# Side chains at a nanobody interface with a soybean auxin-induced protein

The target is an auxin-induced protein from Glycine subgen. Soja, possibly a single domain of it.

Target sequence: MDEDAPPQKRLKAPEVAIKVQMQGIAVVRAVNLTTLDGYDQLVDELEKMFDIKGQLQNKNKWVVLYADDDGDTILVGDEPWPEFCQVVRRILICSSQAVHY

Starting nanobody (VHH), numbered sequentially along the chain: QVQLVESGGGVVQAGGSLRLSCAASGSDSITLITAWYRQAPGNVRRLVAAILGSGTPVNYEDSVRGRFTISRDNAENTVSLQMNSLKPEDTAIYYCNVISLDRDTEQIPSSWGQGTQVTVSS

Predicted complex (target, then binder):
């Protein structure tokens, strides 16, 4: 009897990119977190992706959120990078007027 | 489109309390941010408080900190603003704003309620 569990596959999606959506933009994009080493690189990639260089650092314009497995919406950046990579299912960029960093 | 119904406004004496509610309906969407704004006569609309879809409060205007509490009831898809120790300067029209992900269109629209009047008399 093969008791060895099937591999614990709570790994980062190997080739699967995380969906990225931005308020006001109809096109859904994707980012591969396995090629990134932290939030600074993530922010750079998101800014390139939507041609908004410098604007995600503007606290009066955009906020970056993510949805986890349960559909909860959480601010990006509050947890350690490896933990974020394990739980993120979708990244969402929204107007930041309501959010104070 | 998410439709928003605000309620709970009214006239109250200084020092009193009111509880505003914002109920979202009519859409297959995921709520990302809900915020209360207020607009006093002759002034611009200003943020009062905001909460994430997860139920984590993320902002309070300094003048309401400690007196107002924003909270979310996920079962009823309702966000409330409990306003205690009300002052005449809290008199305003209060507006609910919801930023949500529309799962059908994959867009992130912003929706506003019609507003509810709060009047605090001395």
């Amino acid at each position: 009897m093969d008791e060895d569990a099937p591999p614990q596959k709570r790994l980062k999606a190997p080739e699967v990119a995380i969906k990225v959506q931005m308020q006001g933009i109809a096109v859904v994009r994707a980012v591969n977190l396995t090629t990134l080493d932290g939030y600074d690189q993530l922010v750079d990639e998101l800014e390139k992706m939507f041609d908004i260089k410098g604007q995600l650092q503007n606290k009066n314009k955009w906020v970056v959120l993510y949805a986890d497995d349960d559909g909860d919406t959480i601010l990006v950046g509050d947890e350690p990078w490896p933990e974020f990579c394990q739980v993120v299912r979708r990244i969402l960029i929204c107007s930041s007027q309501a959010v104070h960093y | 489109q998410v439709q928003l119904v605000e309620s709970g406004g009214g006239v109250v004496q200084a020092g009193g309390s009111l509880r505003l509610s914002c109920a979202a309906s009519g859409s297959d969407s995921i709520t990302l941010i809900t915020a209360w704004y207020r607009q006093a006569p002759g002034n611009v609309r200003r943020l009062v408080a905001a909460i994430l879809g997860s139920g984590t409060p993320v902002n309070y205007e300094d003048s309401v900190r400690g007196r107002f509490t924003i909270s979310r009831d996920n079962a009823e898809n309702t966000v409330s603003l409990q306003m205690n120790s009300l002052k005449p300067e809290d008199t305003a029209i209060y507006y609910c704003n919801v930023i949500s992900l529309d799962r059908d269109t994959e867009q992130i629209p912003s929706s506003w309620g019609q507003g509810t009047q709060v009047t605090v008399s001395s």

All structures and binding changes here come from computer prediction, not from experiment.

## 1. G53F and S54Y

Where G53F and S54Y are made, this binder's predicted affinity falls. In CDR2, Ser54 hydrogen-bonds to the backbone of target Thr73. Tyr54 trades that for a bond to target Asp72 and contact with Asp72 and Ile74, while Phe53 finds no stable partner. The lost backbone bond may matter, but the two substitutions cannot be separated. The starting design remains the running best.

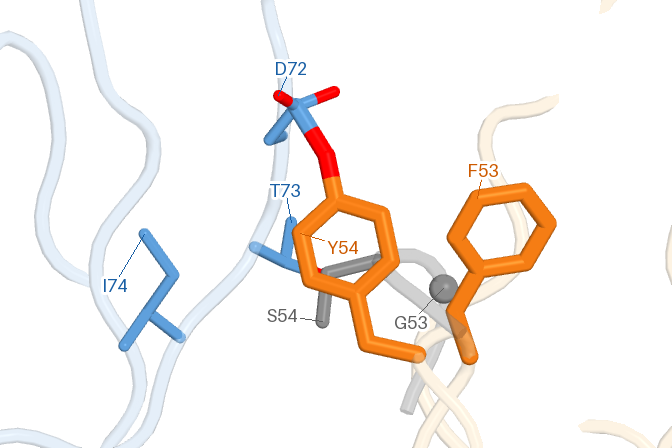
G53F and S54Y beside target Asp72, Thr73 and Ile74, with old side chains in gray, new ones in orange and target residues in blue. These views use one predicted model apiece and draw its polar contacts as dashes; the description keeps to bonds found in a majority of the models.

## 2. I99L and I108V

It seems that I99L and I108V, when placed in the running best, are very unfavorable to predicted binding. Both CDR3 isoleucines lie against target Cys94, and Ile108 also meets target Gln21, Met22 and Gln23. The candidate cannot be placed reliably on the target, so its contacts are unknown. Even conservative substitutions may spoil a close fit, and neither is kept.

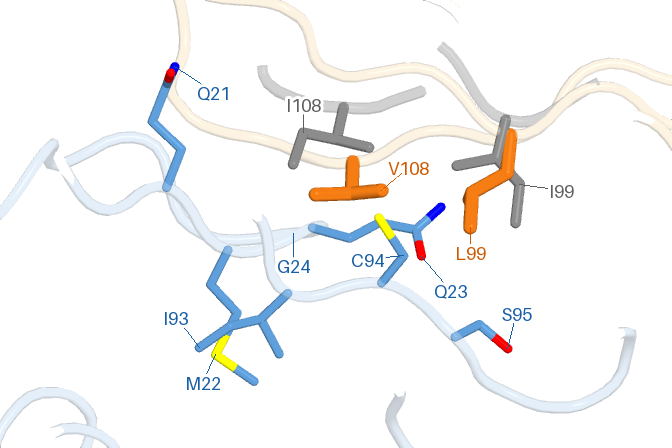
I99L and I108V laid onto the earlier pose, near target Gln21, Met22, Gln23 and Cys94.

## 3. I108F

I108F: a worse binder, by prediction. The nanobody adopts a different pose, with Phe108 against target Ala67, Arg89 and Arg90, away from the patch that Ile108 covers. The ring is probably the wrong size or shape for the original site. Isoleucine stays.

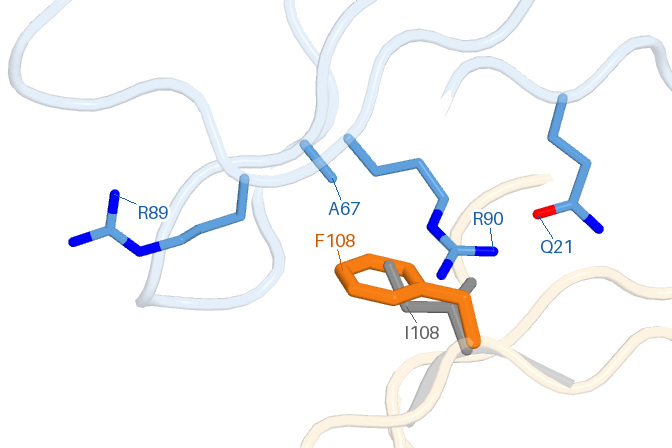
I108F near target Gln21, Ala67, Arg89 and Arg90, with the old binder laid onto the new pose.

## 4. T31L and E106R

For the T31L and E106R candidate, the computed verdict is detrimental. CDR1 position 31 only grazes target Thr73 with either side chain. In CDR3, Glu106 forms a salt bridge with target Lys19, whereas Arg106 brings positive charge near both Lys19 and Arg90. Binder Leu101 also loses target Arg90, and Ile108 loses Cys94. Repulsion is a plausible cause, though this pair does not isolate it. Both are dropped.

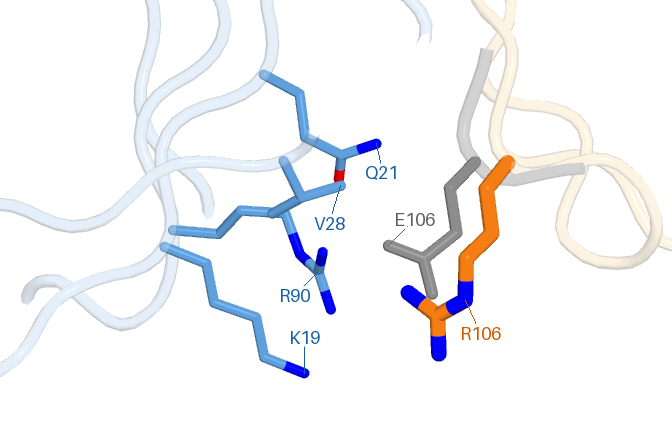
E106R among target Lys19, Gln21, Val28 and Arg90.

## 5. G53E and E106Y

Where G53E and E106Y are made, modelled affinity declines. Glu53, like the glycine, scarcely reaches target Thr73. Tyr106 keeps a backbone bond to target Gln21 and lies against Val28 and Arg90, but cannot form the Lys19 salt bridge. The pose shifts, and binder Ser54 loses its bond to target Thr73. Aromatic contact may be a poor substitute for charge pairing, although Glu53 could also contribute. The running best stands.

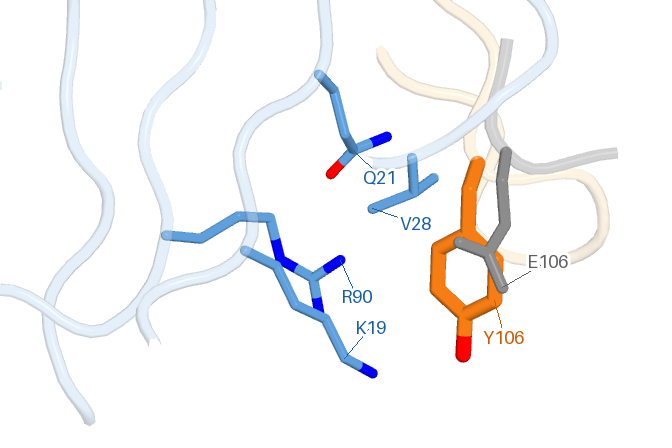
E106Y with target Lys19, Gln21, Val28 and Arg90.

## 6. I108T

I108T, placed in the running best, appears strongly unfavorable to computed binding. No dependable pose emerges. Threonine branches as isoleucine does, but is smaller and polar, so it presumably cannot fill the surface formed by target Gln21, Met22, Gln23 and Cys94. Together with the phenylalanine result, this suggests a need for both nonpolar bulk and a particular shape. Ile108 is retained.

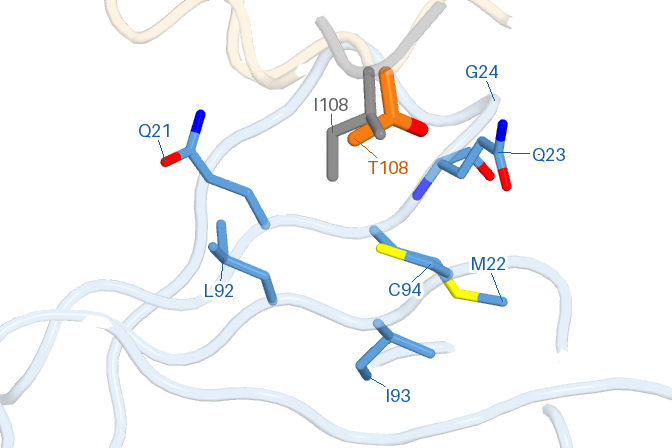
I108T laid onto the earlier pose, beside target Gln21, Met22, Gln23 and Cys94.

## 7. P109G

P109G: a better predicted binder. Neither residue at this CDR3 position does more than brush target Gln23, so direct contact does not explain the gain. Binder Gln107 acquires a hydrogen bond to the backbone of target Ala26, and Ile99 reaches Ser96, while Glu106 loses Val28 and Ile108 loses its backbone bond to Gln23. Removing proline's rigid ring may let the loop settle more comfortably. This candidate becomes the running best.

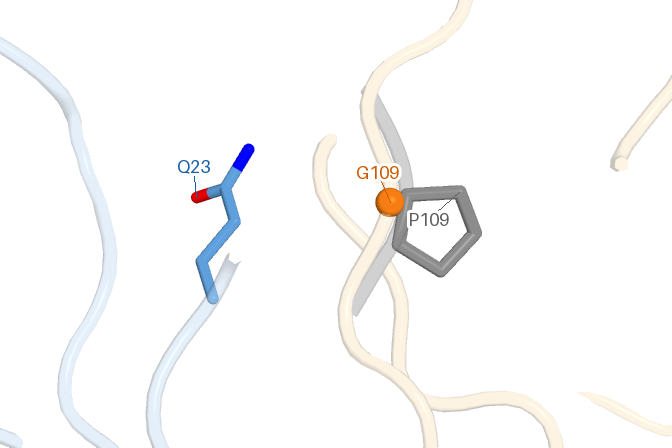
P109G next to target Gln23.

## 8. N59Y

For the N59Y candidate, the prediction comes out detrimental. Asn59, in CDR2, rests against target Ala98 and hydrogen-bonds to its backbone. Tyr59 makes only glancing contact with target Ala98 and His100, and binder Ile99 loses Ser96. A short amide seems better suited to reaching that backbone than a long aromatic side chain. Asparagine stays.

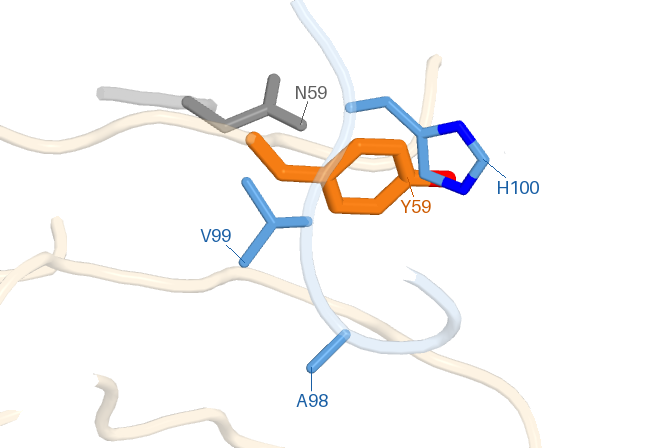
N59Y alongside target Ala98, Val99 and His100.

## 9. E106R

Where E106R is made alone, predicted affinity drops steeply. The backbone bond to target Gln21 survives, but the Lys19 salt bridge disappears and the arginine sits near target Arg90. The pose shifts, pulling binder Leu47 and Ala50 off target Ala98, and Val58 off Val99. The charge reversal is now isolated, supporting the inference that this basic patch prefers an acid. Glu106 is kept.

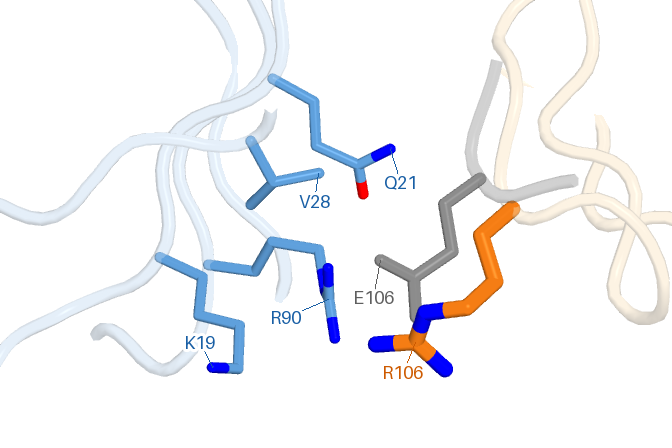
E106R facing target Lys19, Gln21, Val28 and Arg90.

## 10. R103L and Q107M

It seems that R103L and Q107M, added to the running best, favor binding in the model. In CDR3, Arg103 has no persistent contact, and Leu103 just skims target Arg90. Met107 exchanges glutamine's bond to the backbone of target Ala26 for nonpolar contact with Ile25 and Ala26. Elsewhere, binder Thr31 and Ser54 gain backbone bonds to target Thr73. Less positive charge near Arg90 could help, as could the new packing, but the credit cannot be divided. Both are carried forward.

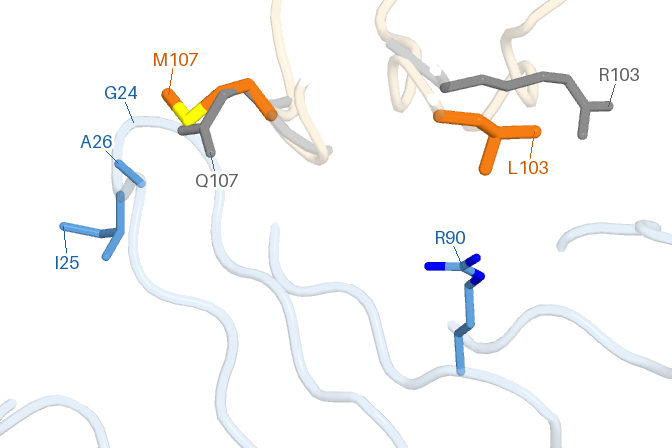
R103L and Q107M with target Ile25, Ala26 and Arg90.

## 11. L32I

L32I: a stronger binder, as computed. Leu32, in CDR1, contacts target Thr73 and Leu92. Ile32 keeps these, adds Leu65 and Cys94, and makes a backbone hydrogen bond to Thr73. Binder Ile108 gains a backbone bond with target Gly24, although Ile33 loses Leu65 and Glu106 loses a salt bridge to Arg90. Isoleucine branches closer to the backbone, which probably suits this largely nonpolar strand surface. It joins the running best.

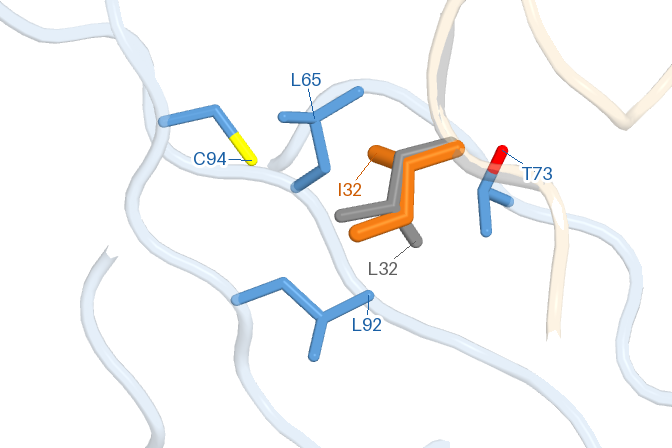
L32I against target Leu65, Thr73, Leu92 and Cys94.

## 12. I32Q and N59M

For the I32Q and N59M candidate, the modelled verdict is severely detrimental. No trustworthy placement is found. Glutamine puts a polar amide where Ile32 meets target Leu65, Leu92 and Cys94, while methionine lacks the amide that Asn59 uses to bond to target Ala98. Either mismatch might be responsible, and both are discarded.

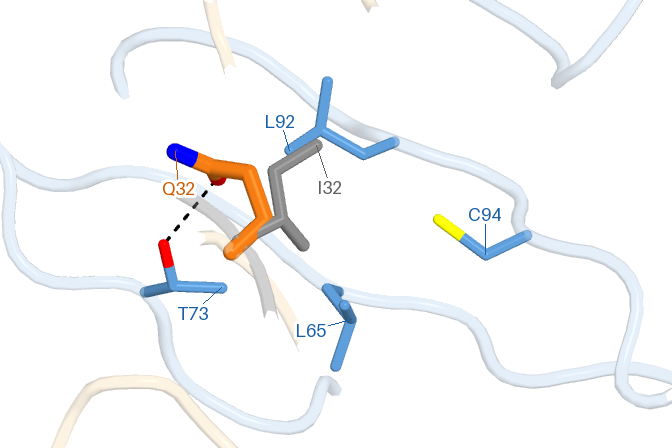
I32Q with target Leu65, Thr73, Leu92 and Cys94.

## 13. I33V and S54T

Where I33V and S54T are made, expected affinity decreases. In CDR1, Val33 makes firmer contact with target Val99 than Ile33 does. Thr54 lies against target Asp72, Thr73 and Ile74, but loses serine's side-chain and backbone bonds to Thr73. Binder Leu52 also loses target Ile74. As with Tyr54, added contact may not repay lost hydrogen bonds, though neither substitution at 54 is tested alone. The running best is unchanged.

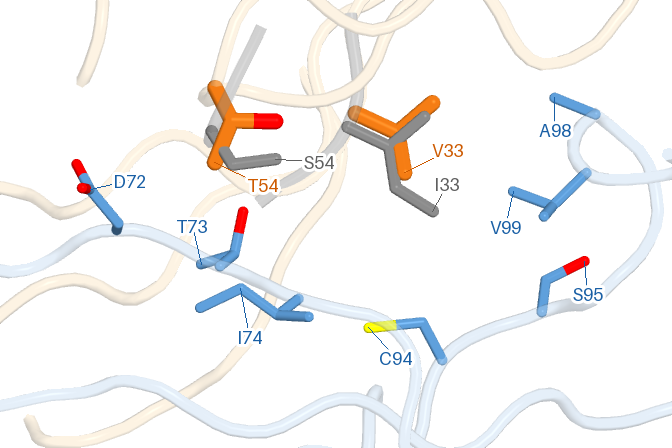
I33V and S54T near target Asp72, Thr73, Ile74 and Val99.

## 14. V58Y

V58Y, introduced into the running best, looks unfavorable to predicted binding. Val58, in CDR2, touches target Val99 and pairs its backbone with His100. Tyr58 instead meets target Val63 and Leu75. Binder Leu47 and Ala50 lose target Ala98, and Asn59 loses its bond there. The larger ring appears to gain a new site at the cost of the hold on the target's C-terminal tail. Valine stays.

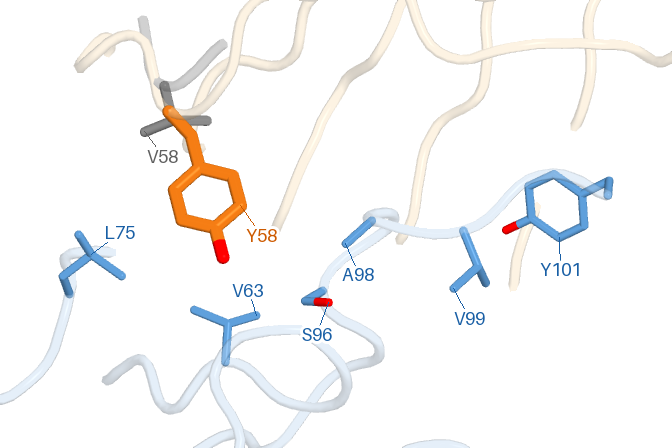
V58Y among target Val63, Leu75, Ala98 and Val99.

## 15. G53P

G53P: a much worse binder in the prediction. Gly53 now makes a backbone hydrogen bond to target Thr73. Pro53 touches that residue without bonding, and binder Ile32 and Ser54 lose backbone bonds to it too. Proline has no backbone NH and restricts the chain's shape, so it probably disrupts the whole network. Glycine is retained.

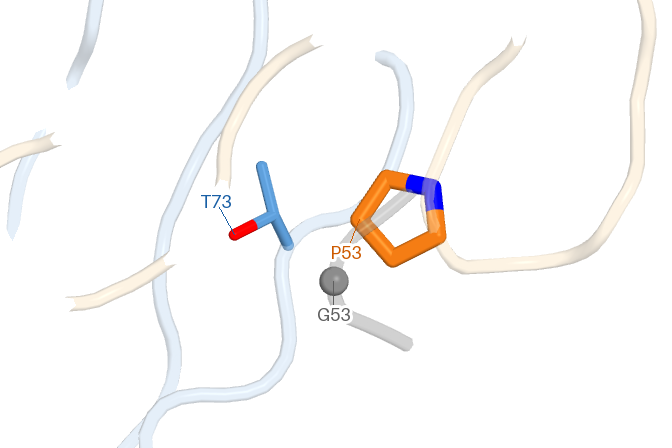
G53P beside target Thr73.

## 16. M107I

For the M107I candidate, the computed verdict is inconsequential. Both side chains rest against target Ala26, and binder Glu106 regains its salt bridge to target Arg90 without a clear benefit. This loop contact seems to accept nonpolar side chains of different shapes. The running best keeps Met107.

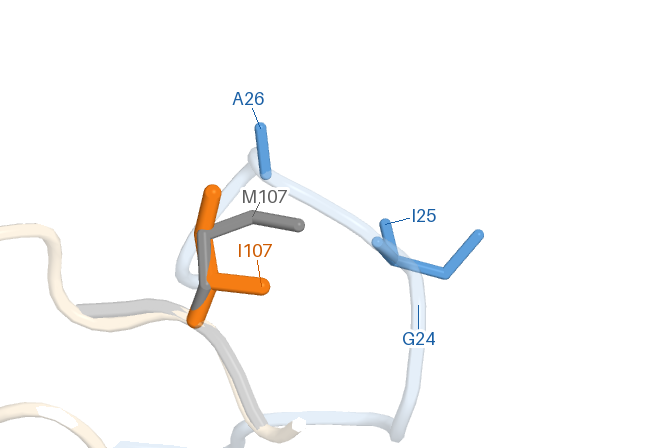
M107I near target Gly24, Ile25 and Ala26.

## 17. A50T and L101Y

Where A50T and L101Y are made, predicted affinity goes down. Thr50, in CDR2, keeps alanine's contact with target Ala98 and adds a bond to its backbone. Tyr101, in CDR3, keeps leucine's contacts with target Gln21 and Arg90 and hydrogen-bonds to Arg90. However, binder Val58 loses its backbone bond with target His100, and Asn59 no longer rests against Ala98. The larger side chains may displace existing interactions. Neither is adopted.

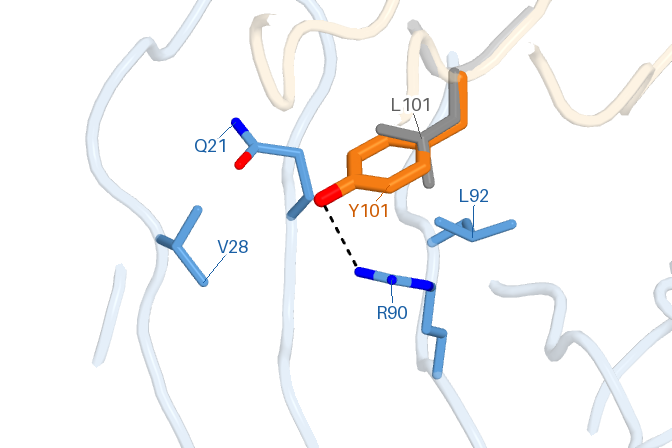
L101Y with target Gln21, Val28, Arg90 and Leu92.

## 18. L101F

It seems that L101F, when placed in the running best, is highly unfavorable to modelled binding. Phe101 still meets target Gln21 and Arg90 and adds Leu92, but binder Ile108 loses its backbone bond with target Gly24. These changes hardly explain so large a decline. An aromatic ring may sit awkwardly within CDR3, which would also fit the tyrosine candidate. Leu101 stays.

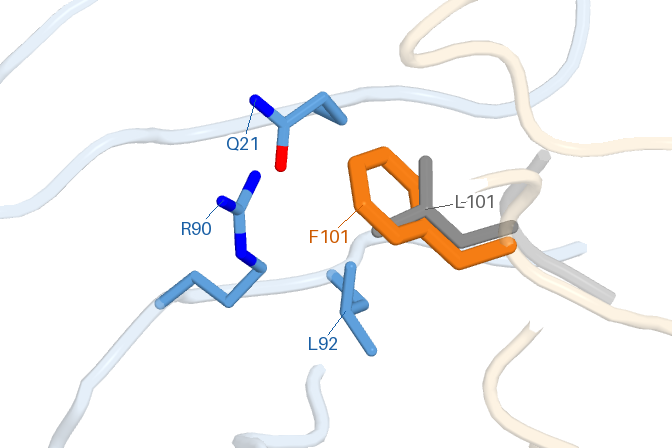
L101F against target Gln21, Arg90 and Leu92.

## What this target wants from a binder

The best design overall is candidate 11, which carries L32I, R103L, Q107M and P109G and is predicted to bind far better than the start, with a confidently modelled interface.

Final sequence: QVQLVESGGGVVQAGGSLRLSCAASGSDSITIITAWYRQAPGNVRRLVAAILGSGTPVNYEDSVRGRFTISRDNAENTVSLQMNSLKPEDTAIYYCNVISLDLDTEMIGSSWGQGTQVTVSS

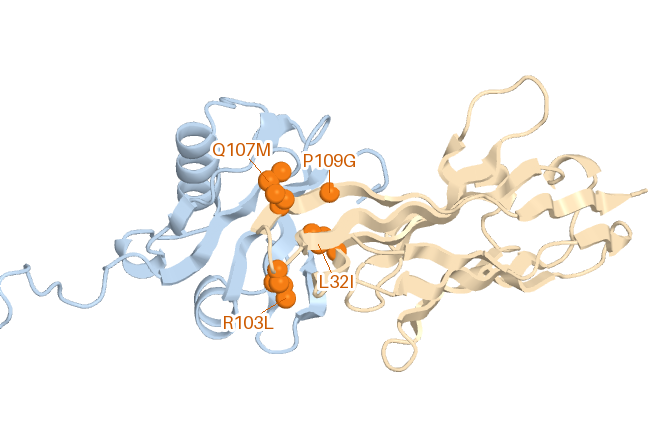
The final complex, with the target in pale blue, the binder in pale orange and side chains that differ from the start as orange spheres.

The predictions favor closely fitting aliphatic side chains on the target's strands. Binder Ile32 covers target Leu65, Thr73, Leu92 and Cys94, Ile108 spans Gln21 to Gln23, Leu92 and Cys94, and Leu101 meets Gln21 and Arg90. Binder Leu52, never varied, lies against target Leu65, Ile74 and Leu75.

They also favor preserving bonds to the target's backbone. Small residues at binder positions 53 and 54, glycine and serine, join Thr31 and Ile32 in bonding to target Thr73. Binder Val58 and Asn59 hold the tail from target Ala98 to His100, supported by Ala50 and framework Leu47.

In CDR3, the predictions prefer an acid at 106 opposite target Lys19 and glycine over proline at 109. Methionine and isoleucine serve about equally at 107, while leucine at 103 is supported only together with Met107.

The predictions argue against positive charge at binder position 106, proline at 53, threonine at 108, and aromatic rings at 58, 59, 101 and 108. On this target, an added contact is often a poor trade when it disturbs an existing backbone hydrogen bond.